# Shaping a nanobody against a DUF2202 protein

The target was a DUF2202 domain-containing protein from Pseudomonadota.

Target sequence: MDQLTDSEIRVLHEALDDEYRAWATYNQVLADFGDVRPFSNIRDAEARHIEALCGLFTRYGLPISENPWPGKVERYPSVRAACEAGVAAEIANGEMYERLLGMTQRPDILIVLQNLCEASQQRHLVAFQRCAQRP

Starting nanobody: QVQLQESGGGLVQAGGSLRLSCAASGSDLYIIQMGWYRQAPGKQRELVAVIAAGSTRYADSVKGRFTISRDNAKNTVYLQMDSLRPEDTAVYYCNAKTVASVSGNYWGQGTQVTVSS

Predicted complex (target, then binder):
Amino acid sequence: MDQLTDSEIRVLHEALDDEYRAWATYNQVLADFGDVRPFSNIRDAEARHIEALCGLFTRYGLPISENPWPGKVERYPSVRAACEAGVAAEIANGEMYERLLGMTQRPDILIVLQNLCEASQQRHLVAFQRCAQRP
Amino acid sequence: QVQLQESGGGLVQAGGSLRLSCAASGSDLYIIQMGWYRQAPGKQRELVAVIAAGSTRYADSVKGRFTISRDNAKNTVYLQMDSLRPEDTAVYYCNAKTVASVSGNYWGQGTQVTVSS
């Protein structure tokens, strides 16, 4: 298995850090407001995204750092405010993945990044938009 | 909180086989990698094998002889150890990394594997 370039290593670390932050943010919302949708479903999905990225770390022999974000993420005054923030975060996440997809040609990395981008833009963003629009 | 329980260690003749198991339990299990490490007397703990999302990595000294696998439904990781050698003698520790804990790194109490020549 070929060594990753420094750029490709940064791709994996940037993706992992963003997914770690998303998991911790949504987990904080659940701690503050209880087991509310869409946060419960999306937090669980973020954990699966993190595991998929860690598969790449494991394959390429890269150390997996601990999640630095628990206890350090923004808290919101309401579920609606949290959903509005979720919309913004998922839009930014999509922009990140579009950039990262241009930084490697490795099929195994591309497949994982594409799947995570699809989940963010096709499911999570849509769910947060619906939540933010509730009466 | 994650608790790890190893089993399957013991005494075996060189060339023999053992299968180690490690079951993870606790609430809100968000395990992102599981693995096995070992420590022989007077030596530092060293990686044996890790698995995440179906991807595996092995120490060079065990490649082709040991196989790590995971049953996600049971949160259990296995280490099939074949063609055992006296230098494989060590305490084997289960490790799990999680998303849910700031420490993120959990260890079992270890199981002794002794390979006699």

The target site combined helical residues, including Y20, W23 and much of A47 to Y60, with a loop bearing I64, S65 and E66. All structures and binding outcomes described here came from computation, not experiment.

Numbering is sequential along each chain and follows no antibody scheme. Each round mutated the parent, meaning the best nanobody so far. Residues belong to the nanobody unless identified as the target's.

## Round 1

I31L, A53T and A100G were predicted to be very damaging. In CDR2, A53 had rested against target E51, and in CDR3, A100 against target W23; their replacements only grazed these partners. Framework R70 also lost its salt bridge to target E51, which may have contributed. The parent was kept.

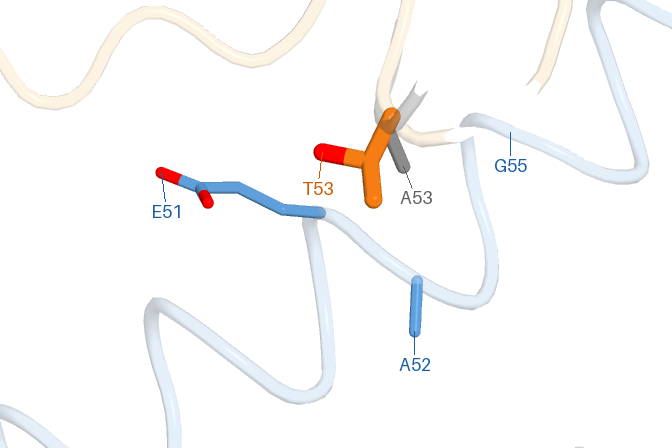
A53T near target E51, A52 and G55, with the old side chain gray, the new one orange and target residues blue. These views use one predicted model apiece and draw its polar contacts as dashes; some don't hold up in repeat predictions, and the text doesn't count them.

## Round 2

Y30L and I32L, both in CDR1, made the modelled interaction much weaker. Y30 had hydrogen-bonded to target R43 and D44, while I32 lay against target I50, E51 and C54. Leucine lacks tyrosine's hydroxyl and branches differently from isoleucine, so either mutation could have mattered. The variant could not be placed reliably and was dropped.

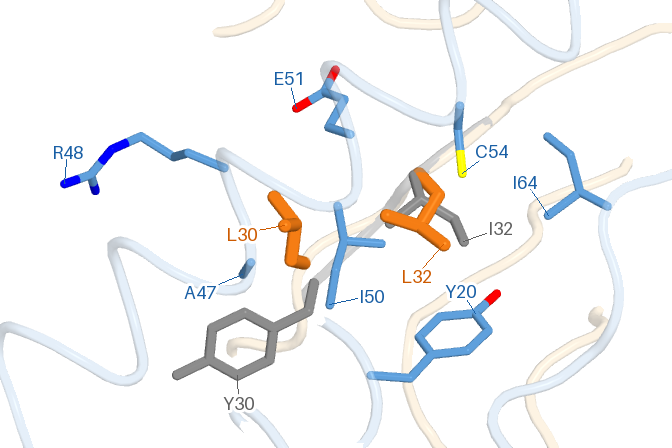
Y30L and I32L overlaid on the parent's pose, near target A47, I50, E51 and C54.

## Round 3

For Q33Y, A53H and V102Y, the predicted effect was strongly negative, so the parent stood. Y33 in CDR1 preserved contact with target I64 but lost glutamine's hydrogen bond to target T58, a plausible cost. H53 reached target E51 and A52, while Y102 in CDR3 found no lasting partner.

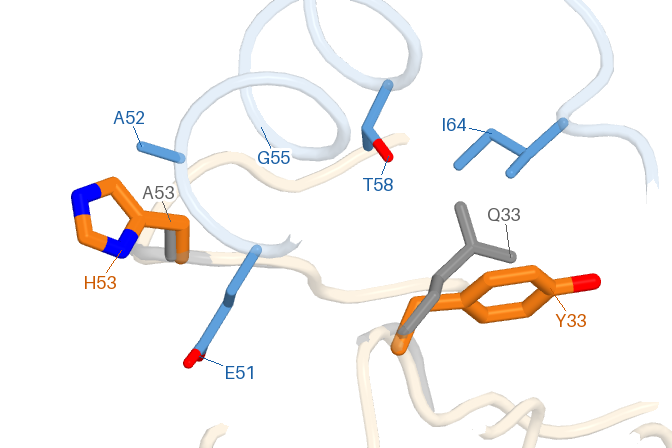
A53H and Q33Y with target E51, A52, T58 and I64.

## Round 4

R57N, K97N and V99L were predicted to be advantageous and were carried forward. In CDR2, R57 had leaned on target G61, whereas N57 hydrogen-bonded to the backbone of target T58 and R59. In CDR3, L99 kept valine's contacts with target W23 and I50 and added target Y20 and A47, while position 97 still only brushed target I64. Backbone bonding and fuller hydrophobic packing may both have helped.

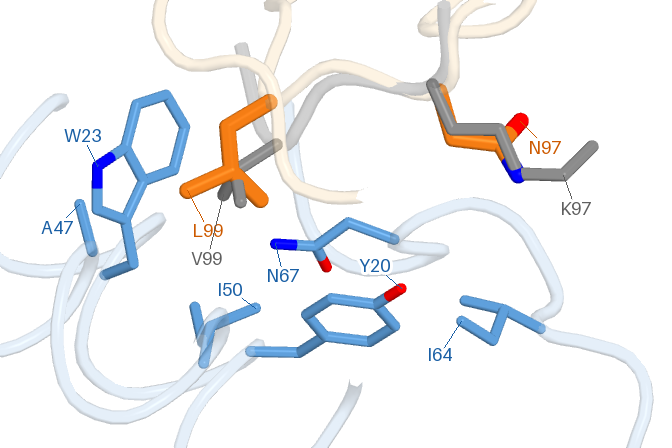
V99L and K97N with target Y20, W23, A47, I50 and I64.

## Round 5

With S55D, L99I and S103A, the modelled interaction got weaker, and the parent remained. D55 in CDR2 traded a hydrogen bond to the backbone of target G55 for a salt bridge with target R59. I99 lost target Y20, although its backbone bonded to target N67. A103 in CDR3 gave up serine's hydrogen bond to target E66. The losses apparently outweighed the gains.

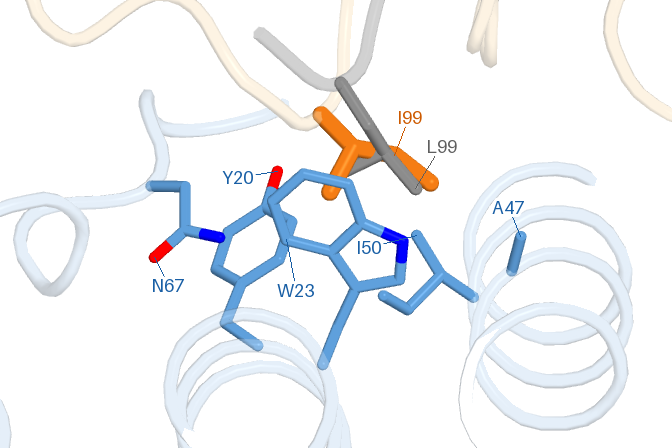
L99I among target Y20, W23, A47, I50 and N67.

## Round 6

Y30F and A100F were predicted to be very harmful and were discarded. Without the hydroxyl, F30 lost the hydrogen bonds to target R43 and D44. It also left target W23, which F100 now contacted more fully than alanine had. Added aromatic packing may have been a poor substitute for the polar contacts.

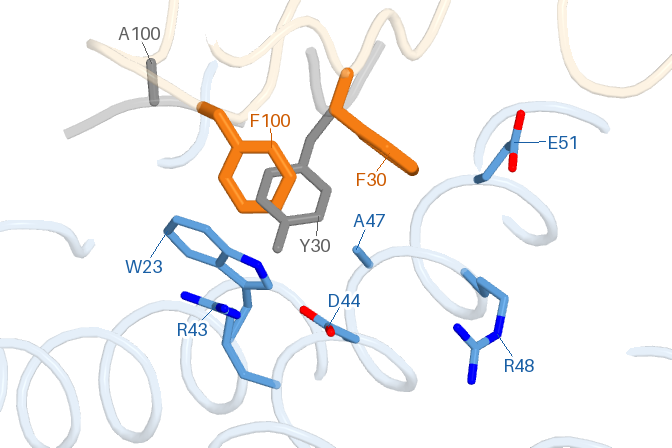
Y30F and A100F with target W23, R43, D44, A47 and E51.

## Round 7

I31T, S55D, N97S and G104N had a strongly negative predicted effect and were not kept. D55 again paired with target R59, while N57 lost its bond to that residue's backbone. S97 lost a faint contact with target I64, N104 settled against target E66, and T31 stayed peripheral. These modest shifts did not clearly explain so large a decline.

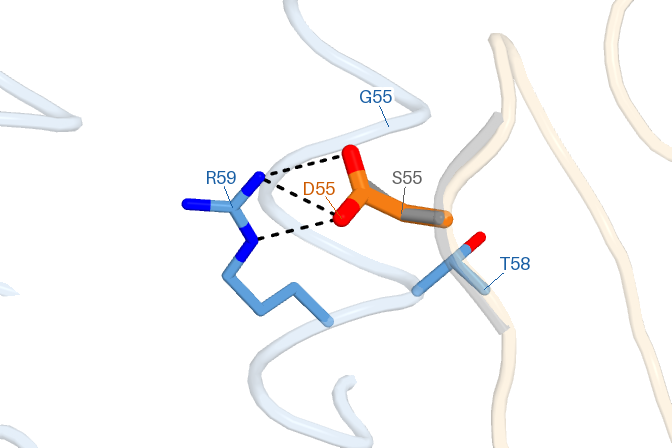
S55D beside target G55, T58 and R59.

## Round 8

After I31N, S55T and L99Y, the modelled interaction was far weaker, leaving the parent in place. No dependable binding arrangement emerged. Tyrosine may have been too large for the space leucine had occupied among target Y20, W23, A47 and I50, but the other mutations could also have been responsible.

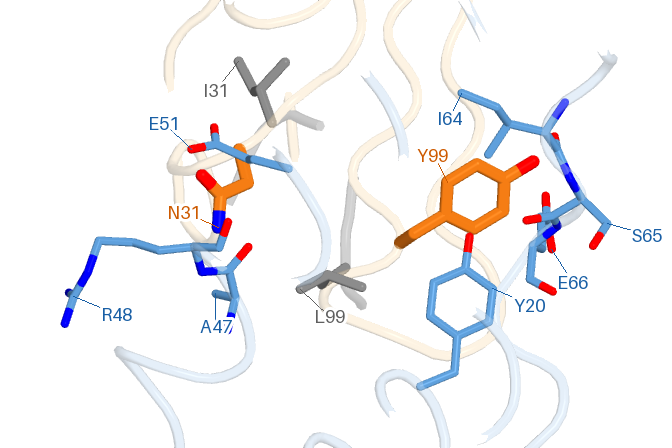
L99Y and I31N overlaid on the parent's pose, near target Y20, A47, R48 and E51.

## Round 9

Y30Q and T56S were predicted to be severely damaging, and neither was retained. Q30 merely skimmed target W23, D44 and A47, reproducing neither tyrosine's packing nor its hydrogen bonds. Position 56 in CDR2 was marginal before and after, suggesting that polarity without the ring was insufficient at position 30.

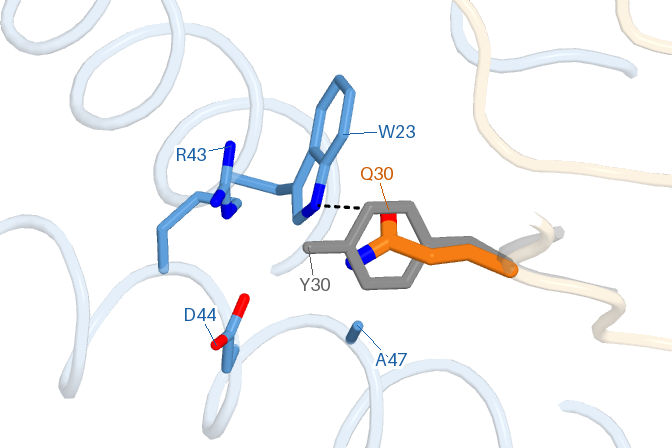
Y30Q with target W23, R43, D44 and A47.

## Round 10

The predicted effect of I32V, Q33M, A52L and N105R was strongly negative, so the parent stayed. I32 and A52 had both met target C54, Q33 had hydrogen-bonded to target T58, and N105 in CDR3 had engaged target E66. The variant's placement was uncertain, and no single cause could be identified.

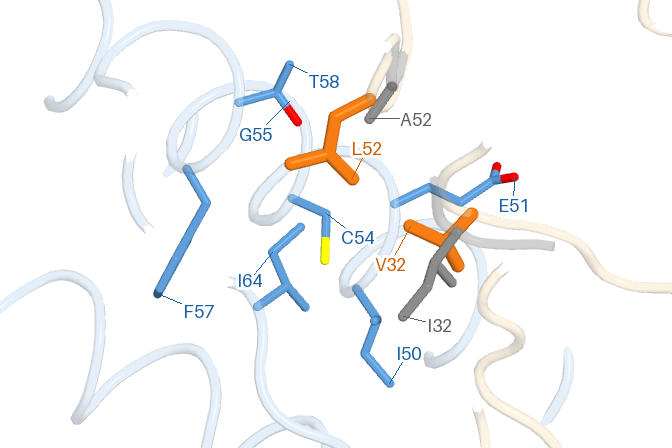
I32V and A52L overlaid on the parent's pose, near target I50, E51, C54 and T58.

## Round 11

L29F and A100S were predicted to be helpful, and both entered the parent. Position 29 in CDR1 had no consistent target contact with either side chain, and S100, like alanine, only brushed target W23 and P70. The contacts did not explain the gain.

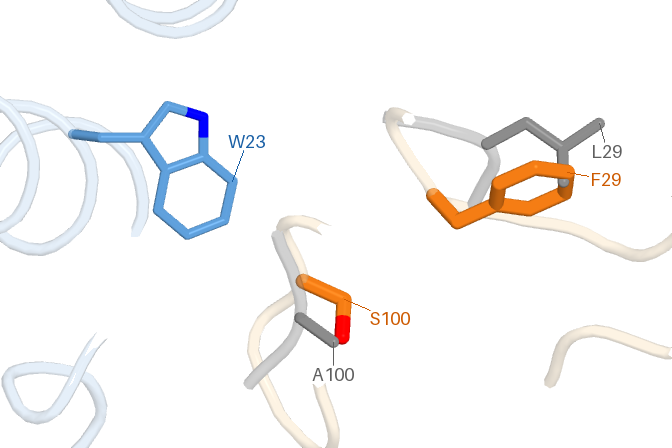
A100S and L29F with target W23.

## Round 12

S55N, T98V, S103G and N105Y made the modelled interaction stronger, giving a new parent. N55 lost serine's hydrogen bond to target G55 but lay across target G55, T58 and R59. Position 105 exchanged its bond to target E66 for one to the backbone of target I64, with the tyrosine resting on target S65 and E66.

V98 and G103 made little or no contact, yet nearby N97 gained a hydrogen bond to the backbone of target S65, and the G104 backbone gained one to target E66. CDR3 may therefore have fitted the target loop better as a whole.

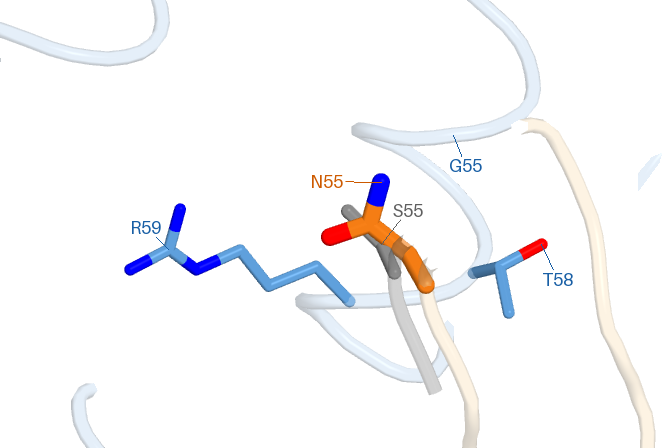
S55N beside target G55, T58 and R59.

## Round 13

A52L, N55L and S101Q were predicted to be highly damaging and were set aside. L52 reached beyond target C54 to target E51 and G55, and Q101 gained hydrogen bonds to target N27 and Q28. However, L55 lost target T58 and R59, Y30 lost the bond it had by then formed with target E51, and Q33 left target I64. Extra bulk may have displaced established contacts.

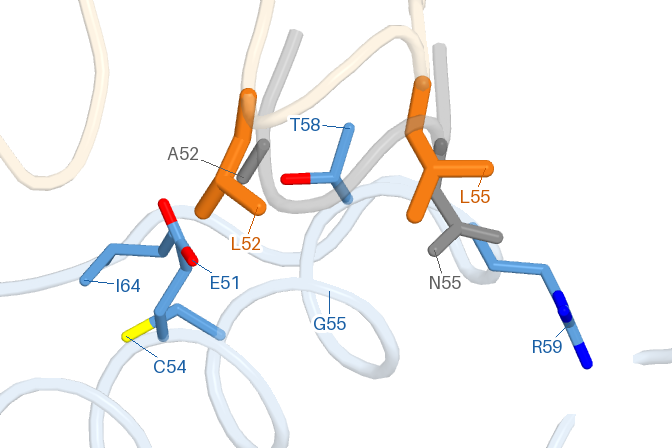
A52L and N55L with target E51, C54, G55, T58 and R59.

## Round 14

With I31L, S100D and G103V, the modelled interaction became much weaker, and the parent was retained. The original residues had touched the target only lightly, yet the variant had no convincing placement. Replacing glycine may have restricted the CDR3 backbone, though the contacts offered no explanation.

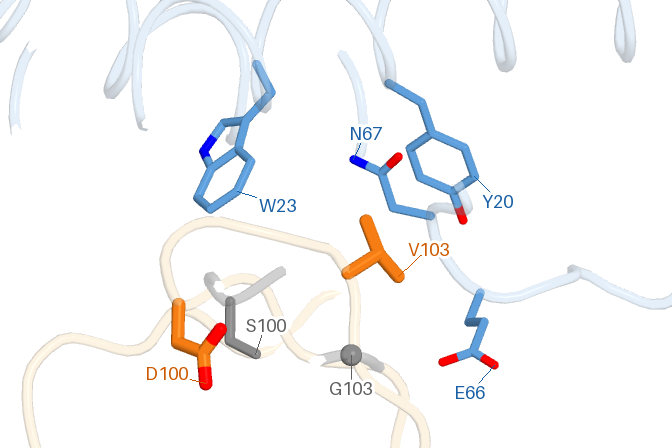
G103V and S100D overlaid on the parent's pose, near target Y20, W23, E66 and N67.

## Round 15

N55D and Y105N were predicted to be tolerated, with essentially no change, so the parent stayed. D55 kept asparagine's packing and added a salt bridge to target R59. N105 bonded through its backbone to target E66 but lacked tyrosine's packing and bond to target I64, while N97 lost its bond to target S65. Gains and losses may have cancelled.

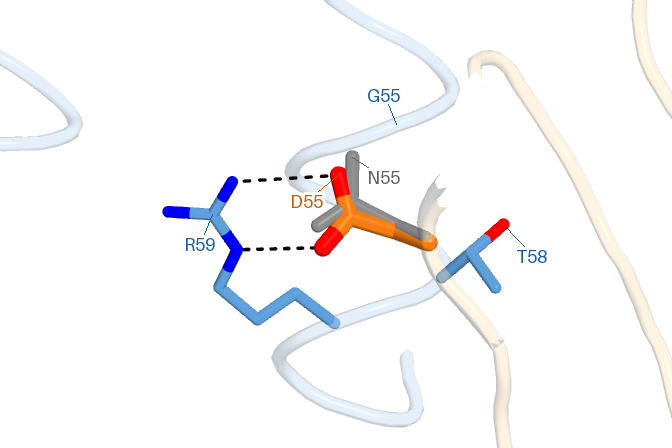
N55D beside target G55, T58 and R59.

## Round 16

L99M and Y105F were predicted to be very harmful and were dropped. M99 exchanged target A47 for target N67. F105, lacking the hydroxyl, lost the bond to target I64, and N97 lost its bonds to the backbone of target I64 and S65. Since removing tyrosine had been tolerated in round 15, the missing hydroxyl alone seemed an incomplete explanation.

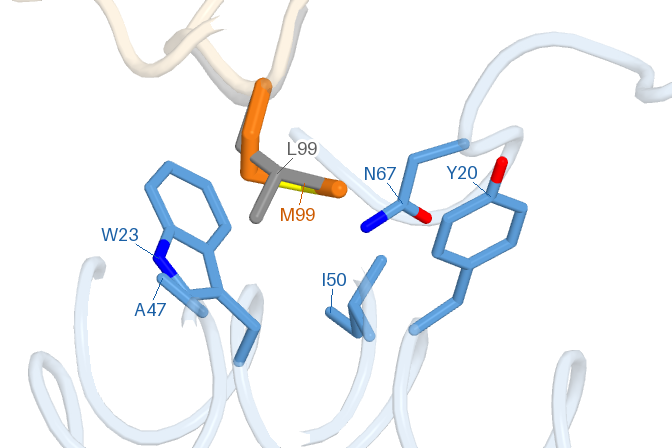
L99M among target Y20, W23, A47, I50 and N67.

## Round 17

Y30G and G103Y had a strongly negative predicted effect, leaving the parent unchanged. Y30 had lain against target A47, R48 and E51, hydrogen-bonding to the last. Glycine removed that side chain, while Y103 added bulk where the parent had skirted target E66. Either could have mattered, as the variant could not be positioned with confidence.

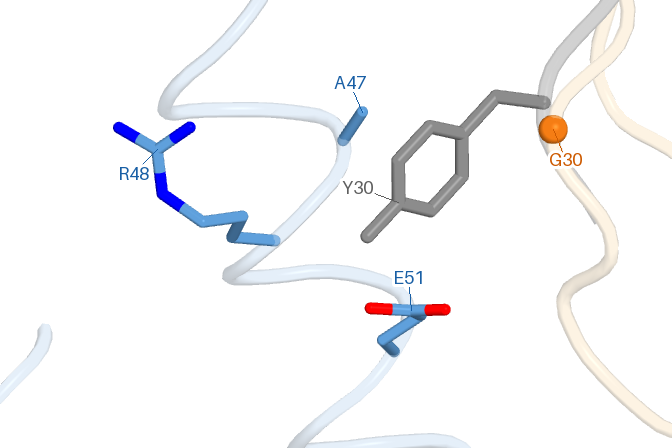
Y30G with target A47, R48 and E51.

## The final design

The best design came from round 12 and was predicted to bind far better than the start, with a confidently modelled interface. It carried L29F, S55N, R57N, K97N, T98V, V99L, A100S, S103G and N105Y.

Final sequence: QVQLQESGGGLVQAGGSLRLSCAASGSDFYIIQMGWYRQAPGKQRELVAVIAAGNTNYADSVKGRFTISRDNAKNTVYLQMDSLRPEDTAVYYCNANVLSSVGGYYWGQGTQVTVSS

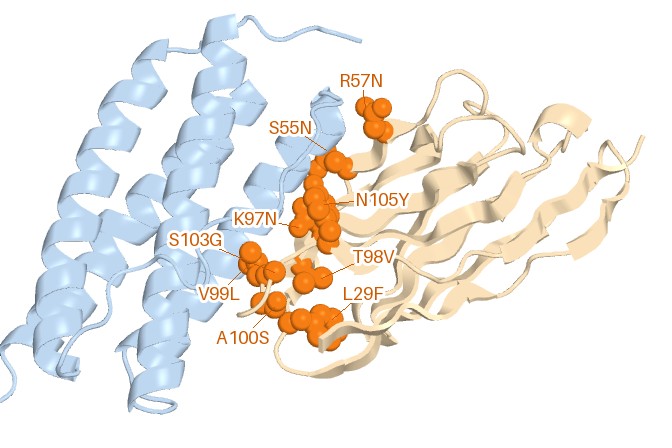
The final complex, with the target pale blue, the nanobody pale orange and side chains differing from the start as orange spheres.

## What this target wants

On the helices, the predictions favored closely fitted hydrophobic side chains: leucine at 99 against target Y20, W23, A47 and I50, isoleucine at 32 beside it, and small alanines at 52 and 53. Around these they favored polar partners, with Y30 and R70 engaging target E51, and Q33 and N57 bonding to target T58. Position 55 accommodated serine, asparagine or, in one combination, aspartate. Along the target loop, the favored design used hydrogen bonds from N97, G104 and Y105, although asparagine could also serve at 105.

The predictions disfavored designs that replaced Y30, exchanged L99 for isoleucine, methionine or tyrosine, or put bulky residues at 52, 53 or 103. Because mutations always came in groups, these preferences remain inferences. Overall, the predictions favored adding contacts while preserving the hydrophobic core of the interface and its surrounding polar anchors.